# Side-chain requirements of a minibinder against UspA

The binder covers a surface of universal stress protein UspA made up of an exposed strand edge, a neighbouring helix and the N-terminus.

Target sequence: MYSRFLVPLDGSSTSFLALDHAAELARLSGATVILLHVVEPTRHSTGFERPEVYIKDVRPRFLEAGQALLDEAASRLRRNGIATETVLLESGTARVSEQIAQQAEVSDCDLVILGTHGRRGMNRLLLGSDAEQVARIAPVPVMLVRQSSRDGDQTRSAARTPVEASDNAGTQRRHPTRANKLKKPHE

Starting binder: MELLMLGNGLRAEQYERPGQVQINVTPYEGPDYYELYFPDDLLPRLQEIIDYLEEFEAERRRAAQ

The binder's fourth strand pairs with target Val142 to Arg146, while its helix lies across target Tyr2, Met143 and the helical face from His21 to Ser29. All structures here are computed, and every effect on binding is a prediction rather than a measurement. Each mutant is built from and compared with the best design so far, called the template.

(1) The first mutant is p.Tyr15Trp + p.Asp32Asn + p.Tyr33Asp. Binder Tyr15 grazes target Arg160 and Thr161. In the pairing strand, binder Asp32 touches target Leu17 and hydrogen-bonds to His21, while binder Tyr33 pairs with the backbone of target Arg146 and rests against it and Ser148. Relative to the template, the changes greatly weaken the predicted association, and no reliable complex emerges. Disruption of the pairing strand is plausible, but no single change can be blamed.

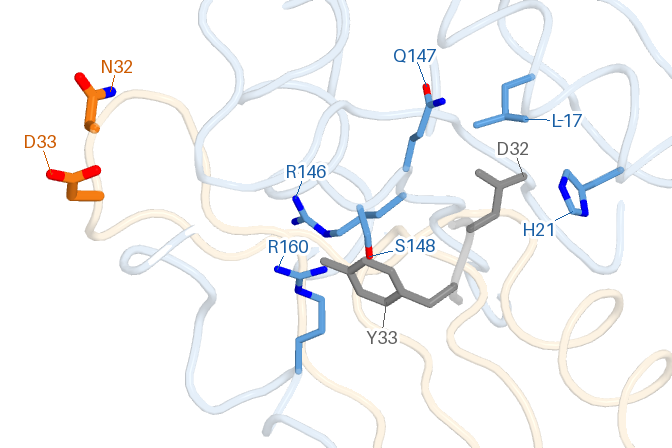
The changes p.Asp32Asn + p.Tyr33Asp are overlaid on the template pose near target Leu17, His21 and Arg146, with old side chains gray, new ones orange and target residues blue. Dashes in these pictures mark polar contacts in a single prediction; only those that persist from model to model count as bonds in the text.

(2) The change p.Tyr52Leu replaces a ring on the binder helix that contacts target Tyr2 and Ser29. This mutant is predicted to be the stronger binder and becomes the template. Leu52 meets target Leu25, Leu28 and Ser29, suggesting that an aliphatic side chain suits this leucine-rich patch. The accompanying shift may also help: binder Phe56 reaches target Leu25, and binder Arg17 moves away from the like-charged target Arg136.

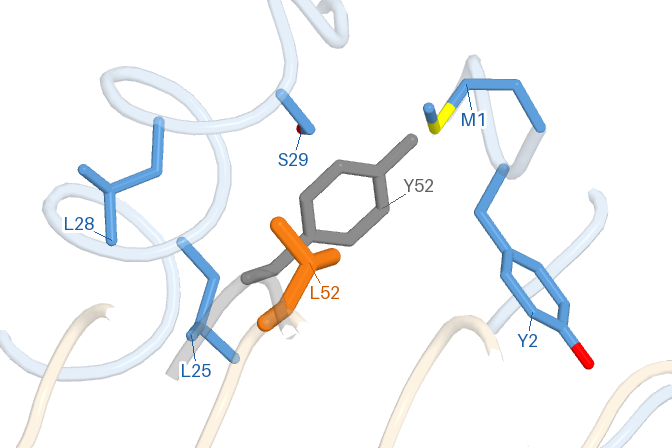
The change p.Tyr52Leu is shown with target Tyr2, Leu25, Leu28 and Ser29.

(3) In p.Leu46Tyr, a binder helix residue with no persistent target contact becomes aromatic. The mutant is expected to bind about as well as the template, which is retained. Tyr46 only brushes Lys181 in the target's C-terminal tail, probably burying too little surface to matter.

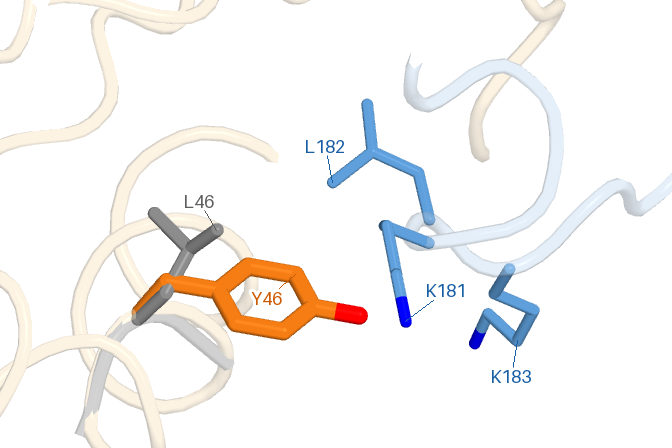
The change p.Leu46Tyr is shown with target Lys181, Leu182 and Lys183.

(4) The mutant p.Met5Arg + p.Leu43Pro + p.Glu59Arg alters binder Met5 and Leu43, neither in regular contact with the target, and binder Glu59, which lies near the like-charged target Glu24. The combination compromises predicted affinity and is set aside. Arg5 and Pro43 make no lasting contact, Arg59 lies against target Leu28, and binder Leu42 loses target Pro141. Proline may disturb the binder helix, although this mutant does not separate the three effects.

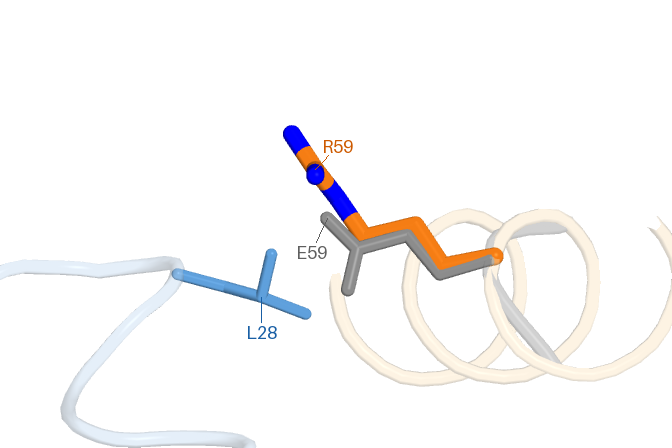
The change p.Glu59Arg is shown with target Leu28.

(5) The change p.Leu6Asp falls in the binder's first strand, where leucine has no consistent target partner. With it introduced, computed affinity rises, and the mutant becomes the template. Asp6 merely grazes target Pro176, while in the shifted pose the backbone of binder Pro31 gains a hydrogen bond to target Ser148. Attraction to the target's basic tail is conceivable, but the direct contacts explain little.

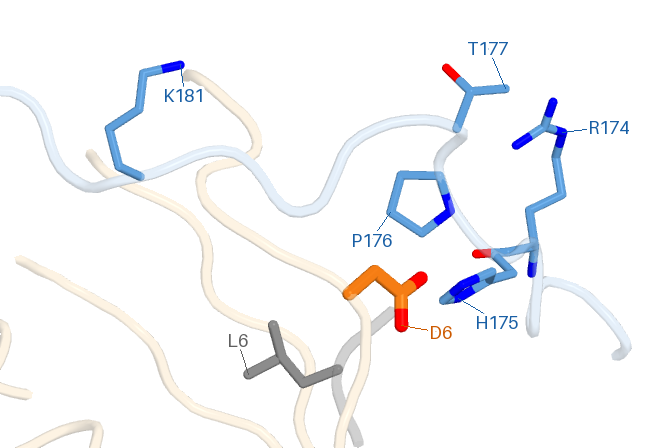
The change p.Leu6Asp is shown with target Arg174, Pro176 and Lys181.

(6) In p.Phe56Met, the binder helix gives up a ring that rests on target Glu24 and Leu28. The modelled association is essentially unaltered, and the template stays. Met56 keeps both contacts and adds target Leu25, so a flexible hydrophobic chain appears able to stand in for the ring.

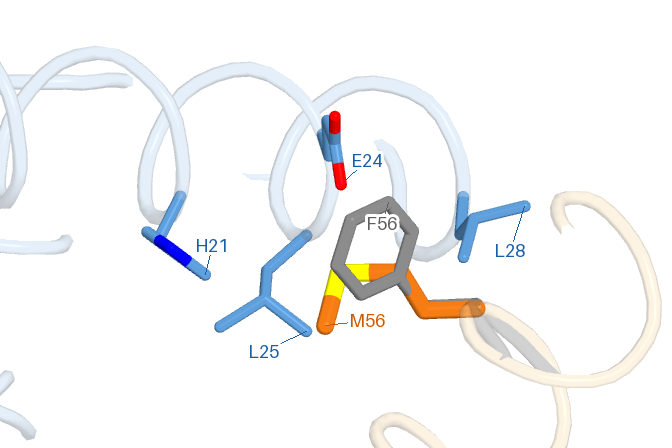
The change p.Phe56Met is shown with target His21, Glu24, Leu25 and Leu28.

(7) The change p.Arg45Leu replaces a binder helix residue that hydrogen-bonds to the backbone of target Met1, lies against target Tyr2 and bonds to that tyrosine through its own backbone. The mutant is predicted to be a far weaker binder than the template and is dropped. No dependable pose is obtained. Leucine lacks arginine's reach and side-chain hydrogen bonding, which probably secure the target's N-terminus.

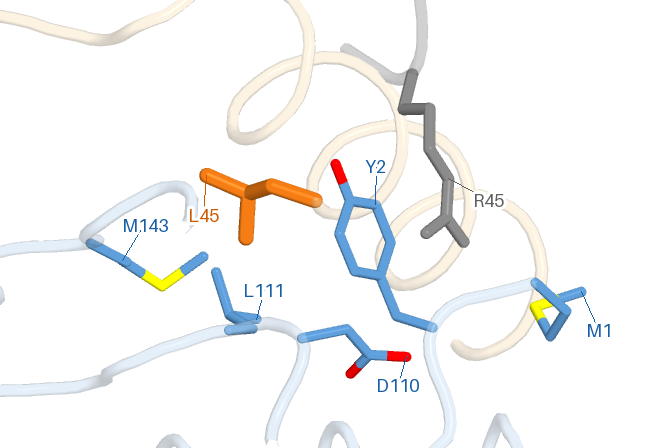
The change p.Arg45Leu is overlaid on the template pose near target Met1, Tyr2 and Asp110.

(8) The mutant p.Gln14Phe + p.Leu36Phe + p.Leu46Met alters binder Gln14, which has no stable contact, and binder Leu36 and Leu46, which here touch target Met143 and Leu182, respectively. It is predicted to bind worse than the template and is not kept. Phe36 and Met46 retain those partners and Phe14 reaches target Pro185, but binder Leu53 loses target Leu25 and Met143. A ring at position 36 may crowd the helix away, though that change is not tested alone.

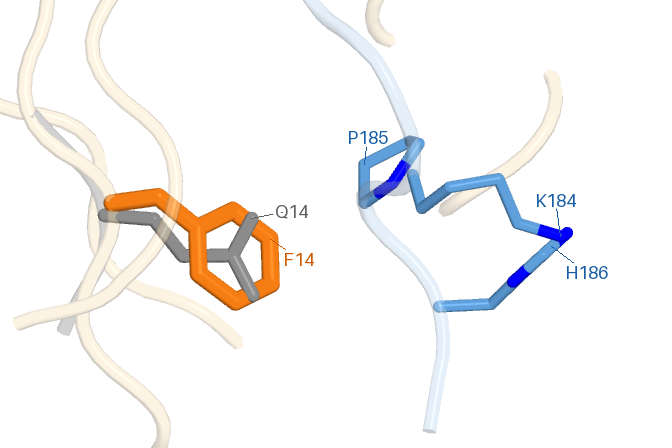
The change p.Gln14Phe is shown with target Lys184, Pro185 and His186.

(9) The change p.Asp6Gly removes the binder side chain that skims target Pro176. It lowers predicted affinity, so Asp6 stays. Gly6 has no lasting target contact. Since aspartate outperforms both glycine and leucine, its benefit probably goes beyond the removal of a hydrophobic group, although glycine may also loosen the strand.

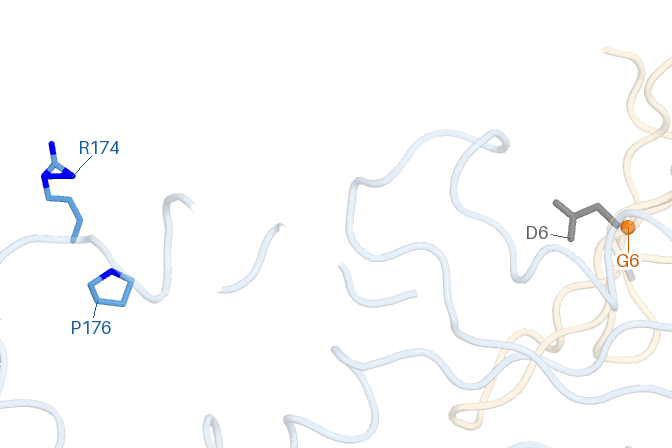
The change p.Asp6Gly is shown with target Arg174 and Pro176.

(10) The change p.Asp32Glu lengthens a binder acid that touches target Leu17 and His21 and hydrogen-bonds to the latter. Computed affinity holds about steady, and the template is unchanged. Glu32 touches both residues without the hydrogen bond, suggesting that this bond is dispensable when charge and packing remain.

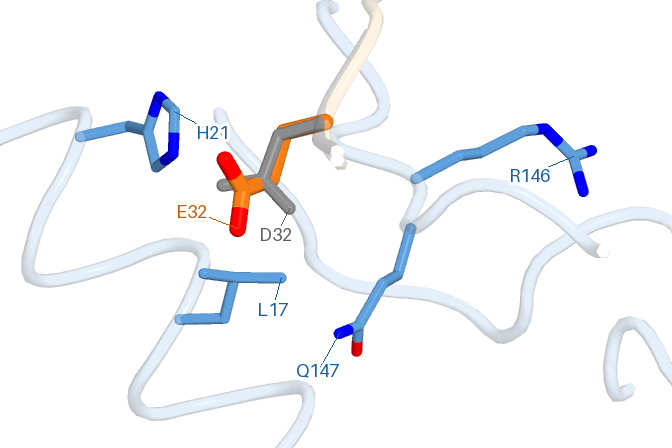
The change p.Asp32Glu is shown with target Leu17, His21, Arg146 and Gln147.

(11) The next mutant is p.Tyr34Lys + p.Arg45Leu + p.Ala63Gln. Binder Tyr34 hydrogen-bonds to target His21 and nestles against it, Met143 and Val145. Binder Arg45 holds target Met1 and Tyr2, whereas binder Ala63 has no regular partner. The changes greatly weaken the predicted association, leave no trustworthy pose and are discarded. Losing Arg45 is enough for such a result in mutant 7, so any further cost of placing lysine on a largely nonpolar patch remains unresolved.

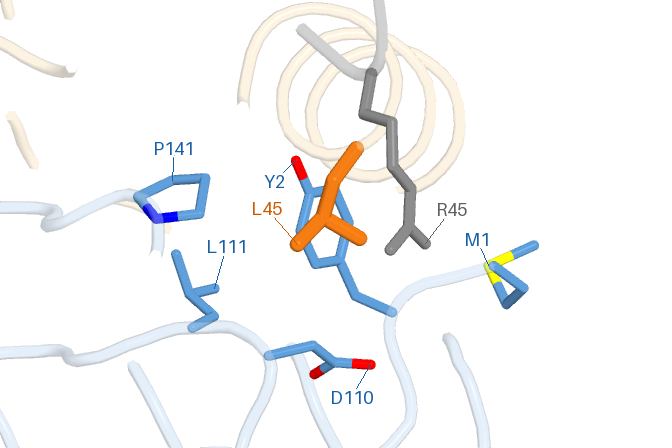
The change p.Arg45Leu is overlaid on the template pose near target Met1, Tyr2, Asp110 and Pro141.

(12) The change p.Leu43Pro falls early in the binder helix, where leucine now contacts target Pro185. The mutant is modelled as the weaker binder, and the template stands. Pro43 makes no persistent contact, and binder Ile49 loses target Leu111. Proline lacks a backbone amide hydrogen and may distort the helix, which could also account for mutant 4.

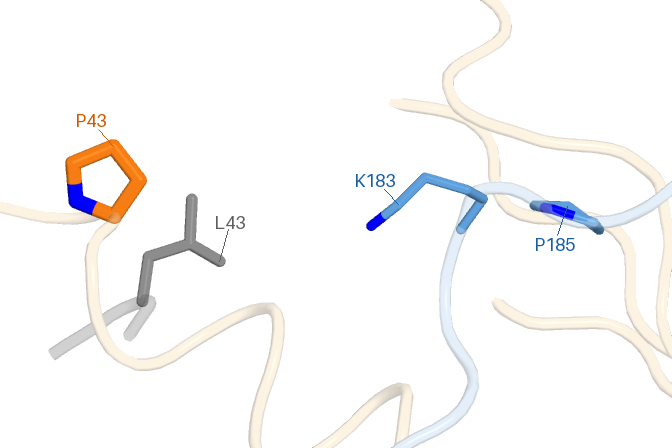
The change p.Leu43Pro is shown with target Lys183 and Pro185.

(13) The change p.Gln20Leu replaces a residue of the binder's third strand that hydrogen-bonds to the backbone of target Ala135. The mutant is expected to bind about equally well and is not carried forward. Leu20 lies against target Ala135 and Arg136, and the backbone of binder Pro18 gains a hydrogen bond to that arginine. These contacts may offset the lost bond.

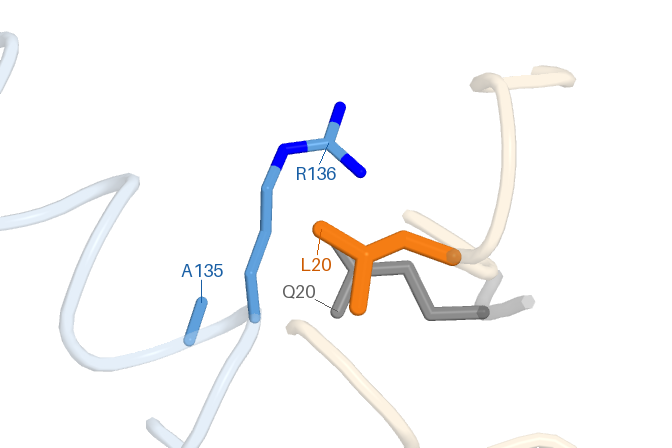
The change p.Gln20Leu is shown with target Ala135 and Arg136.

(14) The change p.Tyr37Phe removes a hydroxyl from the binder's pairing strand, where tyrosine covers target Ala135 and Leu144 and pairs with the backbone of target Val142. It spares predicted affinity without displacing the template. Phe37 preserves all these contacts, implying that the ring and backbone do the work.

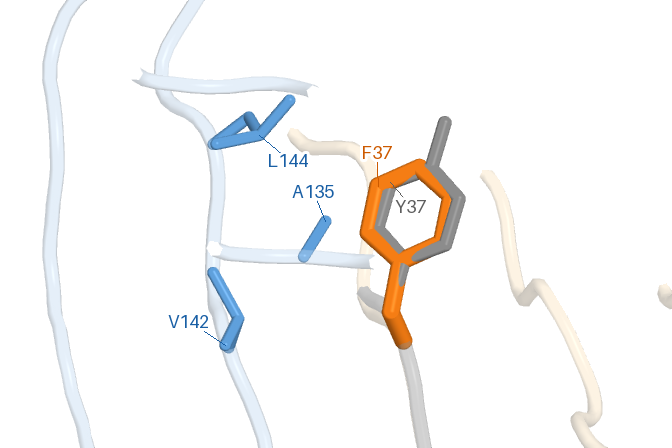
The change p.Tyr37Phe is shown with target Ala135, Val142 and Leu144.

(15) The mutant p.Ile49Leu + p.Leu53Ile + p.Phe56Met alters one face of the binder helix. Ile49 touches target Tyr2 and Leu111, Leu53 touches target Leu25 and Met143, and Phe56 touches target Glu24 and Leu28. With these changes, predicted affinity rises, and the mutant becomes the template. Leu49 keeps its partners, Ile53 retains target Met143, and Met56 meets target His21, Glu24 and Leu25. Binder Pro31, Asp32 and Tyr33 also gain contacts with target Gln147. Repacking may seat helix and strand better together. Because p.Phe56Met alone is neutral, the gain presumably needs at least one of the other changes.

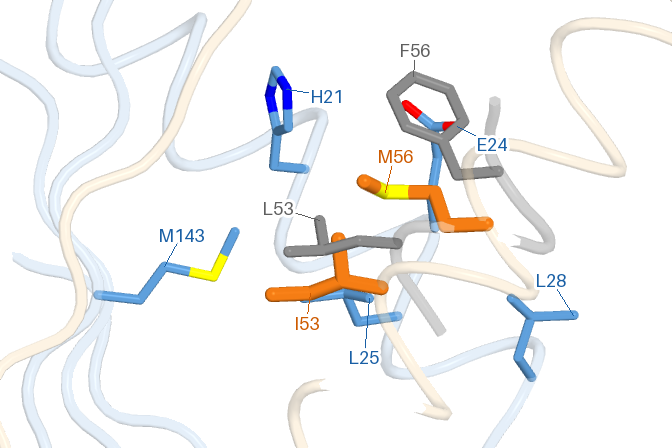
The changes p.Leu53Ile + p.Phe56Met are shown with target His21, Glu24, Leu25, Leu28 and Met143.

(16) The next mutant is p.Met5Phe + p.Gln20Leu + p.Glu59Arg. Binder Met5 has no consistent contact, Gln20 bonds to the backbone of target Ala135, and binder Glu59 now forms a salt bridge with target Arg27. The predicted association is essentially unaltered, and the template is retained. Phe5, Leu20 and Arg59 rest against target Pro185, Arg136 and Leu28, respectively. New packing may balance the lost polar contacts, though opposing effects could be hidden.

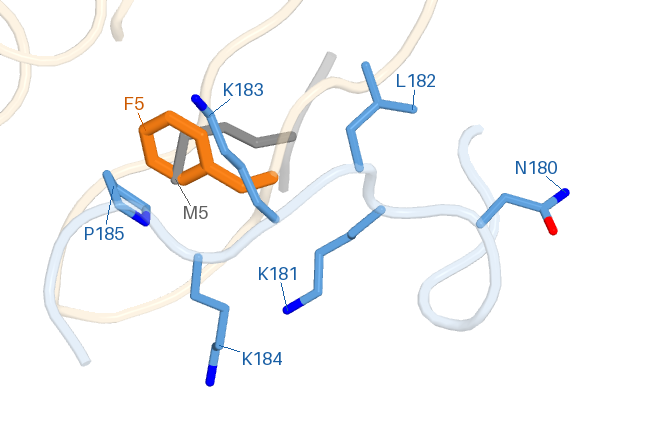
The change p.Met5Phe is shown with target residues Asn180 to Pro185.

The best design overall is mutant 15, which carries p.Leu6Asp + p.Ile49Leu + p.Tyr52Leu + p.Leu53Ile + p.Phe56Met. It is predicted to bind far better than the start, and its interface is modelled with confidence.

Final binder: MELLMDGNGLRAEQYERPGQVQINVTPYEGPDYYELYFPDDLLPRLQELIDLIEEMEAERRRAAQ

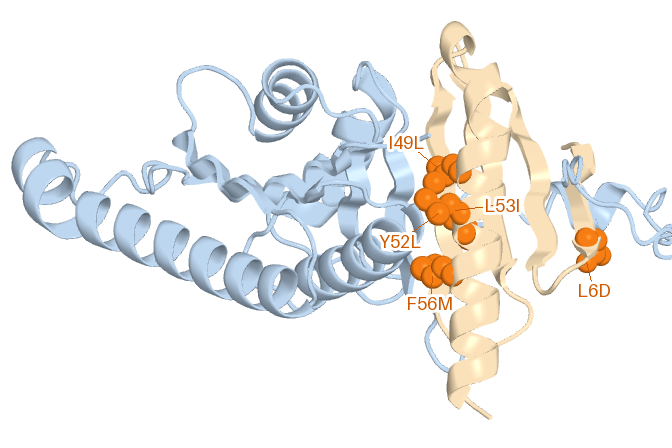
The final complex is shown with the target pale blue, the binder pale orange and the side chains that differ from the start as orange spheres.

The predictions favor a binder strand whose residues 33, 35 and 37 pair with the backbone of target Arg146, Leu144 and Val142. Along it, binder position 32 accepts either acid and position 37 either tyrosine or phenylalanine, while binder Tyr34 and Leu36 cover target Met143. On the binder helix, they favor arginine at 45 against the target's N-terminus, leucine over tyrosine at 52, and the nonpolar set Leu49, Ile53 and Met56 against target Leu111, Met143 and Leu25. At the binder's periphery, aspartate is preferred at 6 for uncertain reasons, and position 20 accepts glutamine or leucine. The predictions argue against leucine at 45, proline at 43 and glycine at 6. Charged replacements for binder Tyr33 or Tyr34 and a ring at 36 also warrant caution, although that evidence comes only from combined changes.